The binder covered a surface of a Flavobacteriaceae lipocalin-like domain-containing protein made up mostly of loops, along with a short helical stretch and a few strand residues. The binder itself was a helical miniprotein of 92 residues. All structures and binding outcomes described here were computed, and none came from an assay.

Target sequence: MNLKVMSLFKNKLLFLSLFIFIQLSCSDDENEACTDKIIETTSLENEYGCINTKFGMEINLTDDFMVITNQEDFERLVTGDCQPDIDFSTYDLIIGKKQLTTGNDSIDYQLIENCETNTYILEVTFKQNNTLIAPNLTYHRLIPKLPQTADVIVDITEN

Starting binder: GLSLADFTDEDMNAMFEILTDIMLEVLKENPDIEDPEELRELVKKRLKENPDDYLKGKGGMDAEEIIEVLDRVSEDDEIFKNILSTAKRYLQ

At the start, the binder's N-terminal loop lay against target Asn52, Phe55 and Asp81, while its first and fifth helices met target Leu132 and Ile133. Each candidate was made from the working design, the best so far, and judged against it.

## Candidate 1: F7L/I83L

Binder Phe7 made a backbone hydrogen bond to target Asn52, and Ile83, in helix 5, rested on target Leu132 and Ile133. Turning both into leucine was predicted to impair binding. The leucines kept those contacts, but binder Met23 lost target Leu132, so altered branching at position 83 may have disturbed the nearby packing.

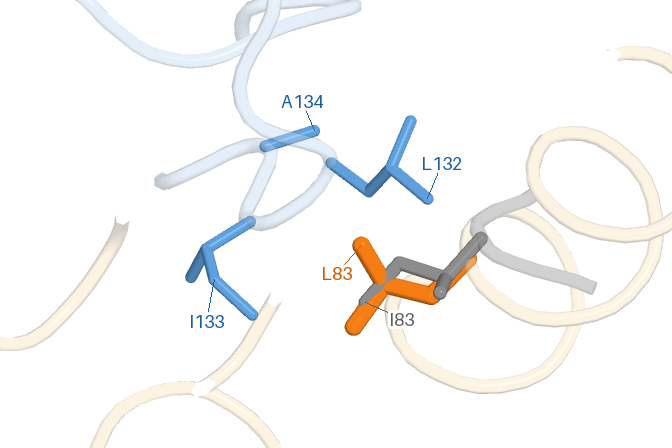
I83L beside target Leu132, Ile133 and Ala134, with the old side chain gray, the new one orange and target residues blue. Each close-up shows one of several predicted models, with close polar atoms joined by dashes; the text goes by what most predictions agree on, which may be fewer bonds.

## Candidate 2: M23F/I79L/T86N

Binder Met23, in helix 1, lay against target Leu132 and Ile133; in helix 5, Ile79 met target Gln99 and Thr86 grazed Leu132. This candidate was predicted to bind better and became the working design. Phe23 and Leu79 both settled on target Ile133, and Asn86 hydrogen-bonded to the backbone of target Thr101. Either the nonpolar cover or the new bond could account for the gain.

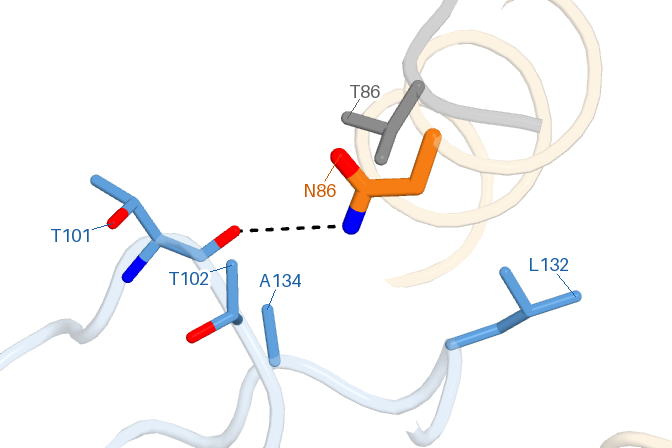
T86N with target Thr101, Thr102, Leu132 and Ala134.

## Candidate 3: A5F

In the binder's N-terminal loop, Ala5 sat against target Asp81 and made a backbone hydrogen bond to it. Phenylalanine here was expected to hurt. The ring reached target Ile51 and Asp81, but the backbone bonds from binder positions 5 and 7 vanished, as did Leu4's contact with target Phe55. The bulk probably displaced the loop.

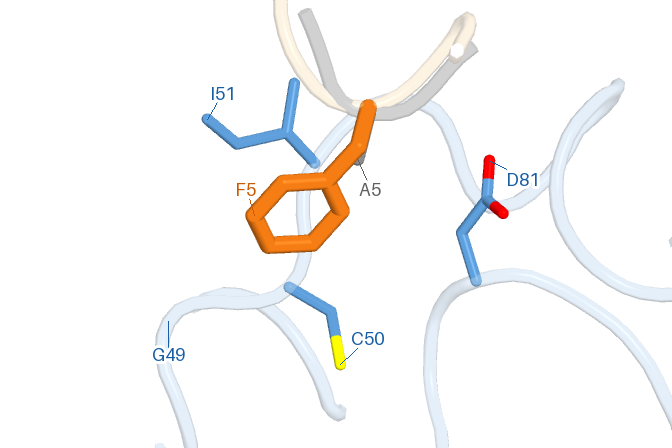
A5F near target Ile51 and Asp81.

## Candidate 4: A5W/T20L/A87W

Binder Ala5 touched target Asp81, and Ala87 touched target Leu132. Thr20, in helix 1, contacted target Thr131 and Leu132 and hydrogen-bonded to the latter's backbone. Together the changes were predicted to diminish binding sharply. No reliable pose emerged, though two tryptophans replacing interface alanines plausibly caused crowding.

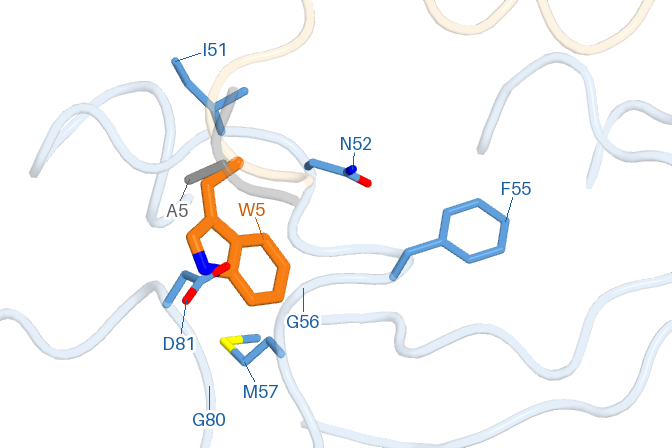
A5W, laid onto the earlier design's pose, near target Asn52, Phe55 and Asp81.

## Candidate 5: T8I

Thr8, in the binder's loop, only brushed target Ile51. The isoleucine variant was expected to be a much weaker binder. Its own contact remained marginal, while binder Val73 lost target Phe55, Phe23 gained target Leu132, and Asp9 formed a salt bridge with target Lys54. These shifts did not explain so large a drop.

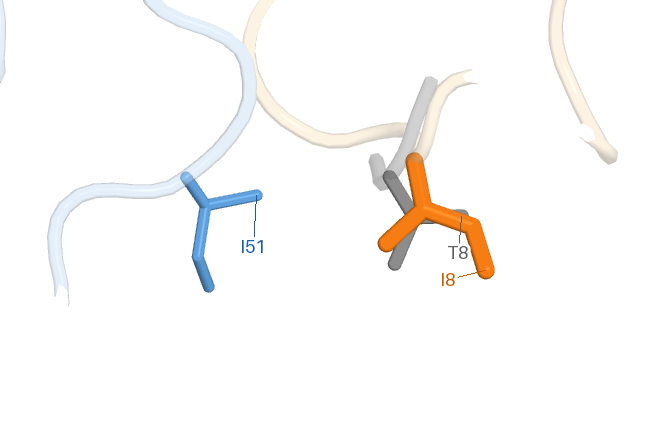
T8I beside target Ile51.

## Candidate 6: I83Y/A87F

Binder Ile83 and Ala87 both met target Leu132, and Ile83 also met Ile133. With aromatic rings at both positions, the candidate was predicted to bind far worse. Phe87 still contacted Leu132, but Tyr83 hardly reached either partner, and binder Leu24 and Leu79 lost their hold on the same target loop. The rings likely kept the helices from seating closely.

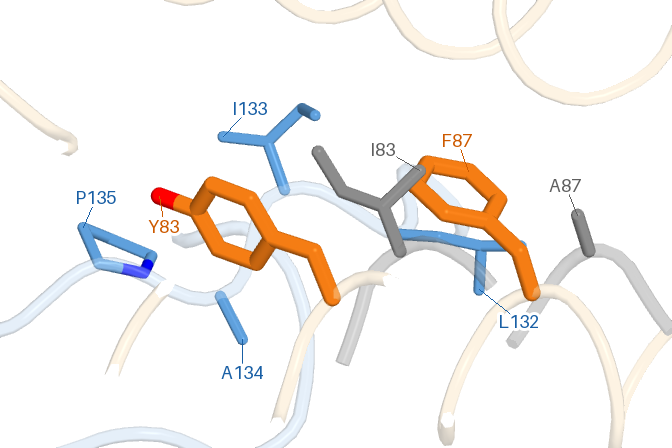
I83Y/A87F with target Leu132, Ile133, Ala134 and Pro135.

## Candidate 7: L4F/M12Q/N86H

Binder Leu4 lay on target Phe55 and Gly56, its backbone bonded to Asn52 and Asp81. Binder Met12 also touched Phe55, and Asn86 bonded to target Thr101. The combination was predicted to impair binding severely, and the binder could not be placed with confidence. A polar glutamine may suit the Phe55 ring poorly, but the changes were not separated.

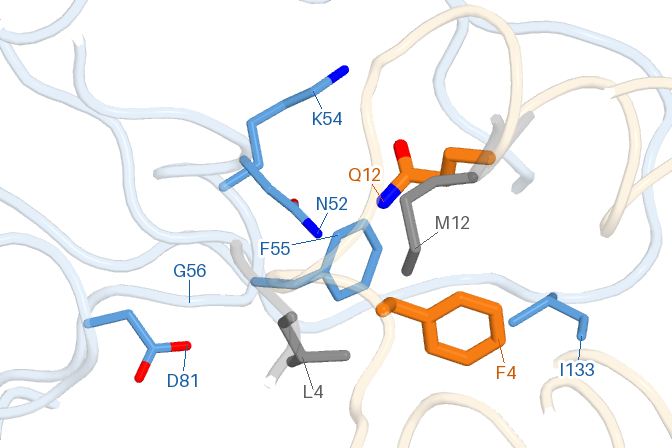
L4F/M12Q, laid onto the earlier design's pose, near target Asn52, Phe55 and Gly56.

## Candidate 8: L4Y/F16L/N82E

Binder Leu4 and Phe16 shared target Phe55, with Phe16 also reaching target Thr131 and Ile133; binder Asn82 rested on target Ala134. These changes were expected to hurt greatly. Without a dependable pose, the cause stayed uncertain, although shrinking Phe16 could have removed a bridge between two nonpolar patches.

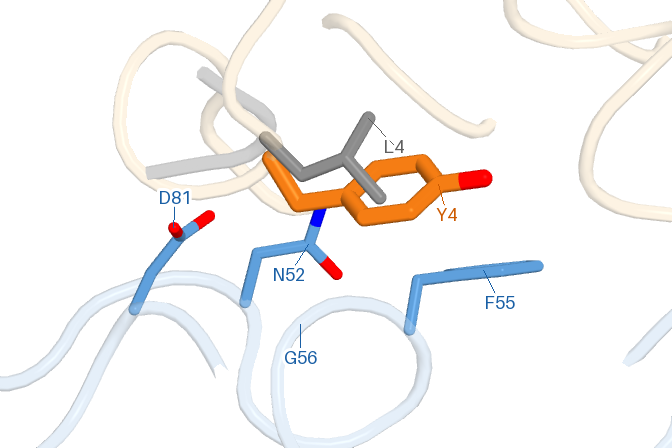
L4Y with target Asn52, Phe55, Gly56 and Asp81.

## Candidate 9: D9S/L24V

In the binder's first helix, Asp9 skimmed target Asn52 and Lys54, and Leu24 leaned on target Leu132. Shortening both was predicted to diminish binding markedly. Ser9 stayed peripheral, Val24 scarcely reached Leu132, and binder Phe16 lost target Thr131. Thinner packing may have mattered, as may the loss of a negative charge near Lys54.

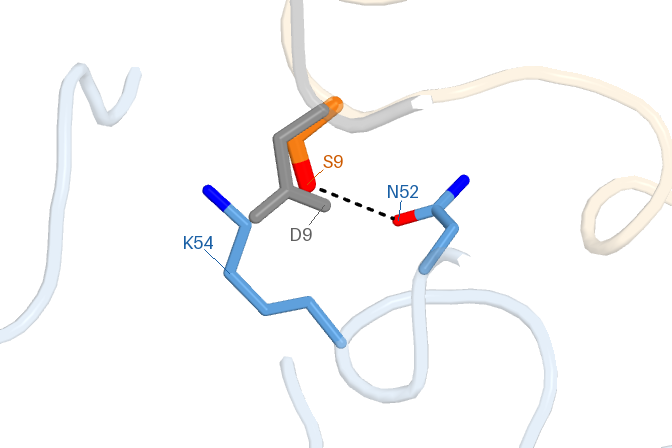
D9S beside target Asn52 and Lys54.

## Candidate 10: L79K/N82D

Binder Leu79 covered target Ile133, and Asn82 touched target Ala134. With charges at both sites, the candidate was expected to be a far weaker binder. Lys79 merely grazed target Gln99 and Asn136, and Asp82 found no lasting partner. Charged groups are costly to remove from water, which probably made them a poor match for this nonpolar patch.

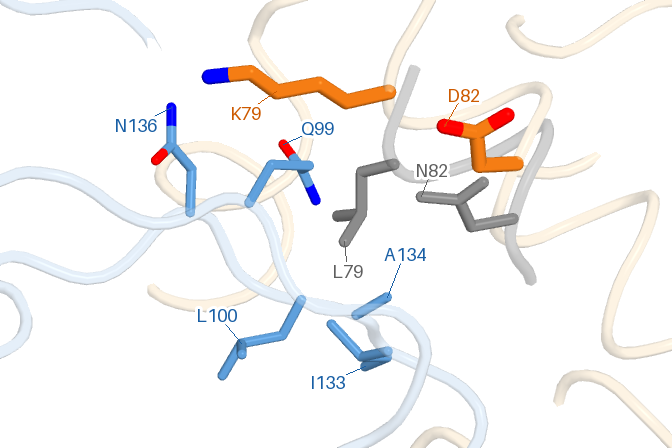
L79K/N82D near target Gln99, Ile133, Ala134 and Asn136.

## Candidate 11: E78Q

Glu78, in the binder's fifth helix, had no persistent contact with the target. Replacing its carboxylate with an amide was predicted to boost binding, and the change was carried forward. Gln78 made only glancing contact with target Gln99. Removing a charge at the rim may have helped, but the contacts offered little explanation.

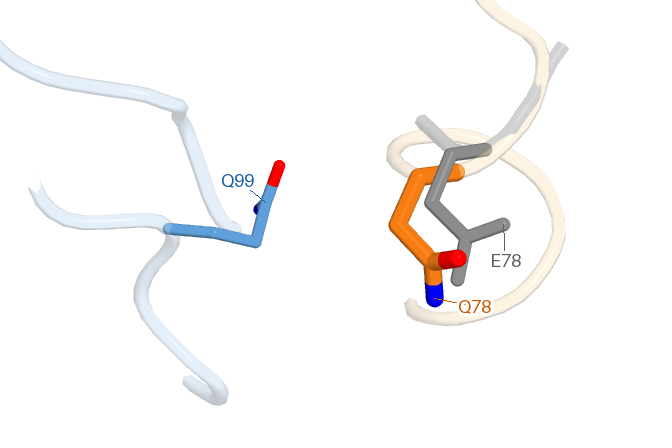
E78Q beside target Gln99.

## Candidate 12: F7S

Binder Phe7 engaged target Asn52 through a backbone hydrogen bond. Serine was predicted to leave binding about the same and was not adopted. The bond survived, while packing elsewhere was lost at target Phe55 and Asp81 and gained at Leu132. The ring therefore seemed dispensable, as suits a main-chain contact.

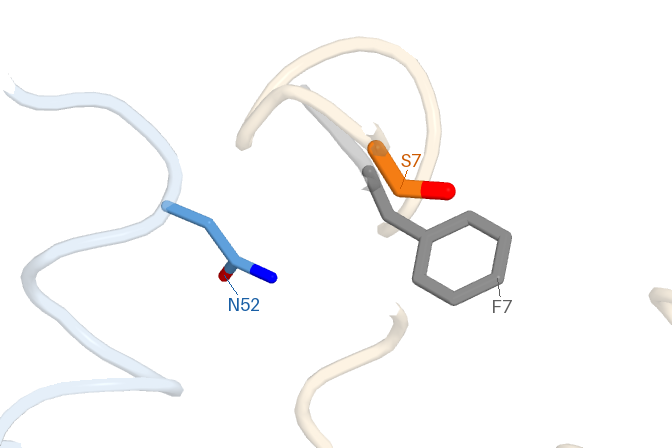
F7S beside target Asn52.

## Candidate 13: T20D

Binder Thr20 nestled against target Thr131 and Leu132, bonding to the Leu132 backbone. The aspartate variant was predicted to bind worse. Asp20 retained those contacts, but binder Phe16 lost Thr131 and binder Ile83 lost Leu132. A carboxylate beside nonpolar packing was probably unfavorable even with the hydrogen bond in place.

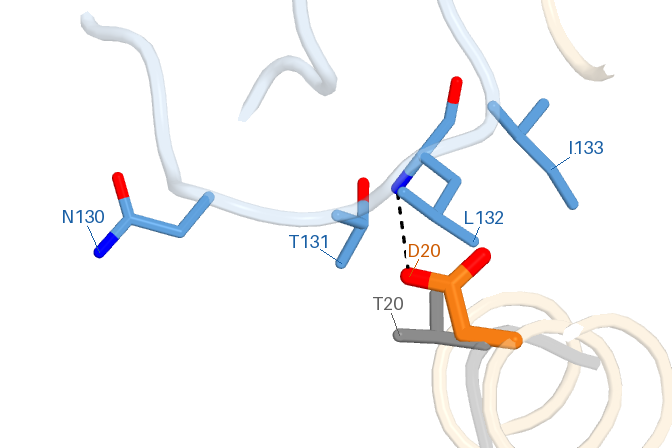
T20D with target Asn130, Thr131, Leu132 and Ile133.

## Candidate 14: A5S/T20D/Q78E

Binder Ala5 touched target Asp81, Thr20 held target Thr131 and Leu132, and Gln78 brushed target Gln99. The three changes were predicted to impair binding. Ser5 made a backbone bond to Asp81 and the other two kept their contacts, but binder Phe16 again lost Thr131. The result agreed with the earlier single changes, which favored neutral residues over acids at positions 20 and 78.

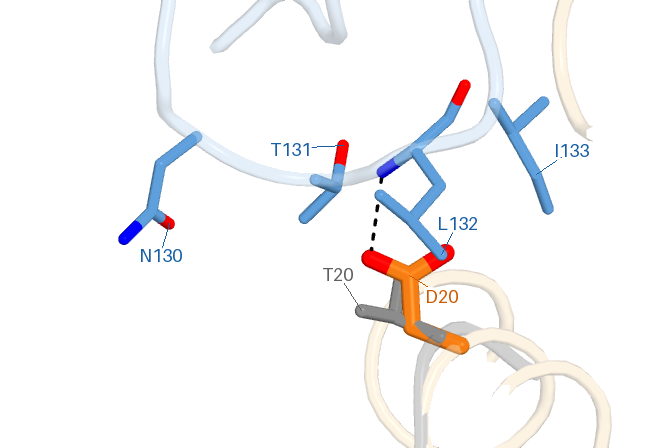
T20D beside target residues Asn130 through Ile133.

## Candidate 15: A5S/T20M

Binder Ala5, next to target Asp81, again became serine, while Thr20, on target Thr131 and Leu132, became methionine. Predicted binding was essentially unchanged, and the working design stood. Ser5 made only light contacts. Met20 kept the packing without the hydrogen bond, and binder Asn82 gained a bond to the backbone of target Ala134. The bond at position 20 thus appeared replaceable.

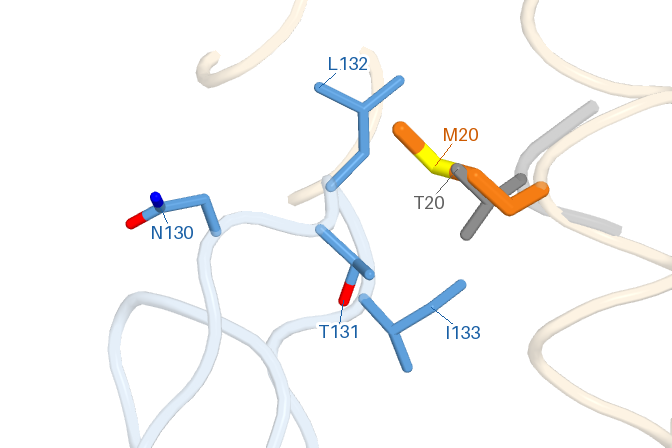
T20M near target Thr131, Leu132 and Ile133.

## Candidate 16: L4K/T20L/N82S

Binder Leu4 covered target Phe55 and Gly56, Thr20 met target Thr131 and Leu132, and Asn82 lay loosely by target Gln99, Leu100 and Ala134. This candidate was predicted to bind much worse and yielded no trustworthy pose. A lysine charge against the Phe55 patch was a plausible cause, though it was never tested alone.

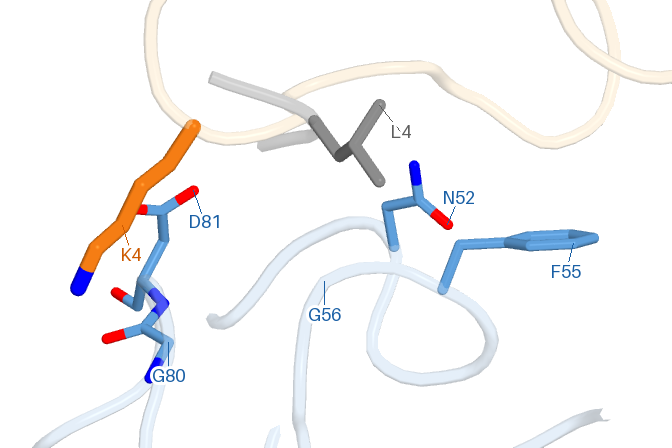
L4K, laid onto the earlier design's pose, near target Asn52, Phe55, Gly56 and Asp81.

## Candidate 17: L4Y/V73I

Binder Leu4 rested on target Phe55 and Gly56, with a backbone bond to Asn52; Val73, in the binder's fourth helix, also touched Phe55. The pair was predicted to improve binding and entered the working design. Tyr4 kept the leucine's contacts, adding packing against Asn52 and a backbone bond to target Asp81, whereas Ile73 only skimmed target Phe55 and Ile133. The broad tyrosine ring seemed the likelier contributor, although neither change was isolated. In hindsight, candidate 8 may have suffered from its other changes.

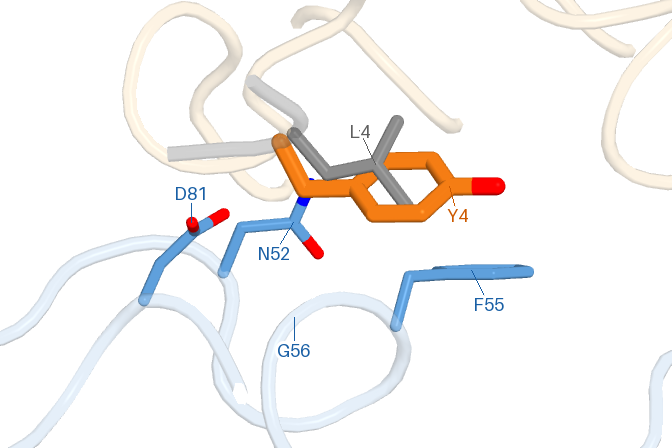
L4Y beside target Asn52, Phe55, Gly56 and Asp81.

## Candidate 18: F7Y

Binder Phe7 still made its backbone bond to target Asn52. Adding a hydroxyl to the ring was expected to hurt. Tyr7 kept the bond and binder Leu79 regained target Ile133, but Tyr4 no longer packed against Asn52. A position that had tolerated serine may have lacked room to grow without disturbing its neighbor.

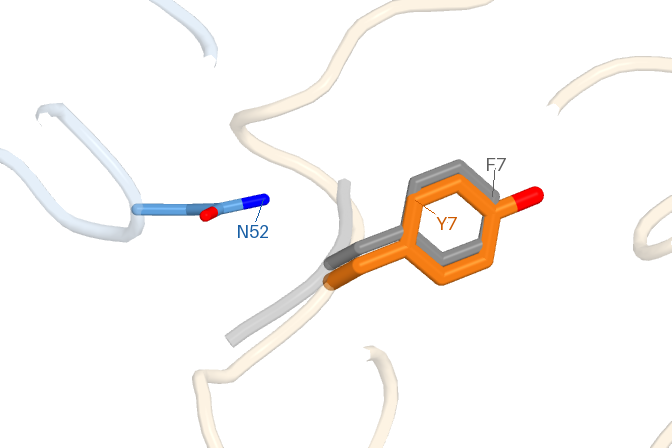
F7Y beside target Asn52.

## The final design

Candidate 17 was the best overall. It carried L4Y/M23F/V73I/E78Q/I79L/T86N and was predicted to bind far better than the starting design, with a confidently modelled interface.

Final binder: GLSYADFTDEDMNAMFEILTDIFLEVLKENPDIEDPEELRELVKKRLKENPDDYLKGKGGMDAEEIIEVLDRISEDDQLFKNILSNAKRYLQ

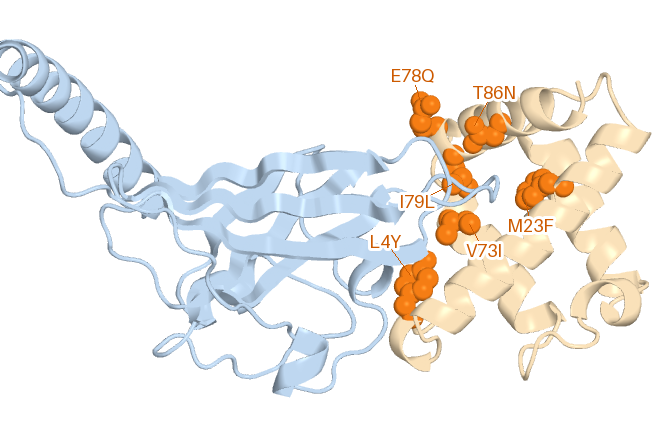
The final complex, with the target pale blue, the binder pale orange and side chains that differ from the start as orange spheres.

## What the target wanted from a binder

The predictions favored close, largely nonpolar cover of two target patches. At target Phe55, this came from binder Tyr4, Met12 and Phe16, with a small residue at position 5 and backbone hydrogen bonds tying the loop to target Asn52 and Asp81. At target Leu132 and Ile133, it came from binder Phe16, an uncharged residue at 20, aliphatic Leu24 and Ile83, and a small Ala87. Around these patches, binder Asn13, Asn86 and Tyr90 supplied hydrogen bonds to the target's backbone, and glutamine was preferred to glutamate at 78.

Single changes argued against phenylalanine at binder position 5, tyrosine at 7, isoleucine at 8 and aspartate at 20. Combined changes, where blame was less certain, argued against large rings at 83 and 87, charges at 4, 79 and 82, a polar residue at 12, and smaller side chains at 16 and 24.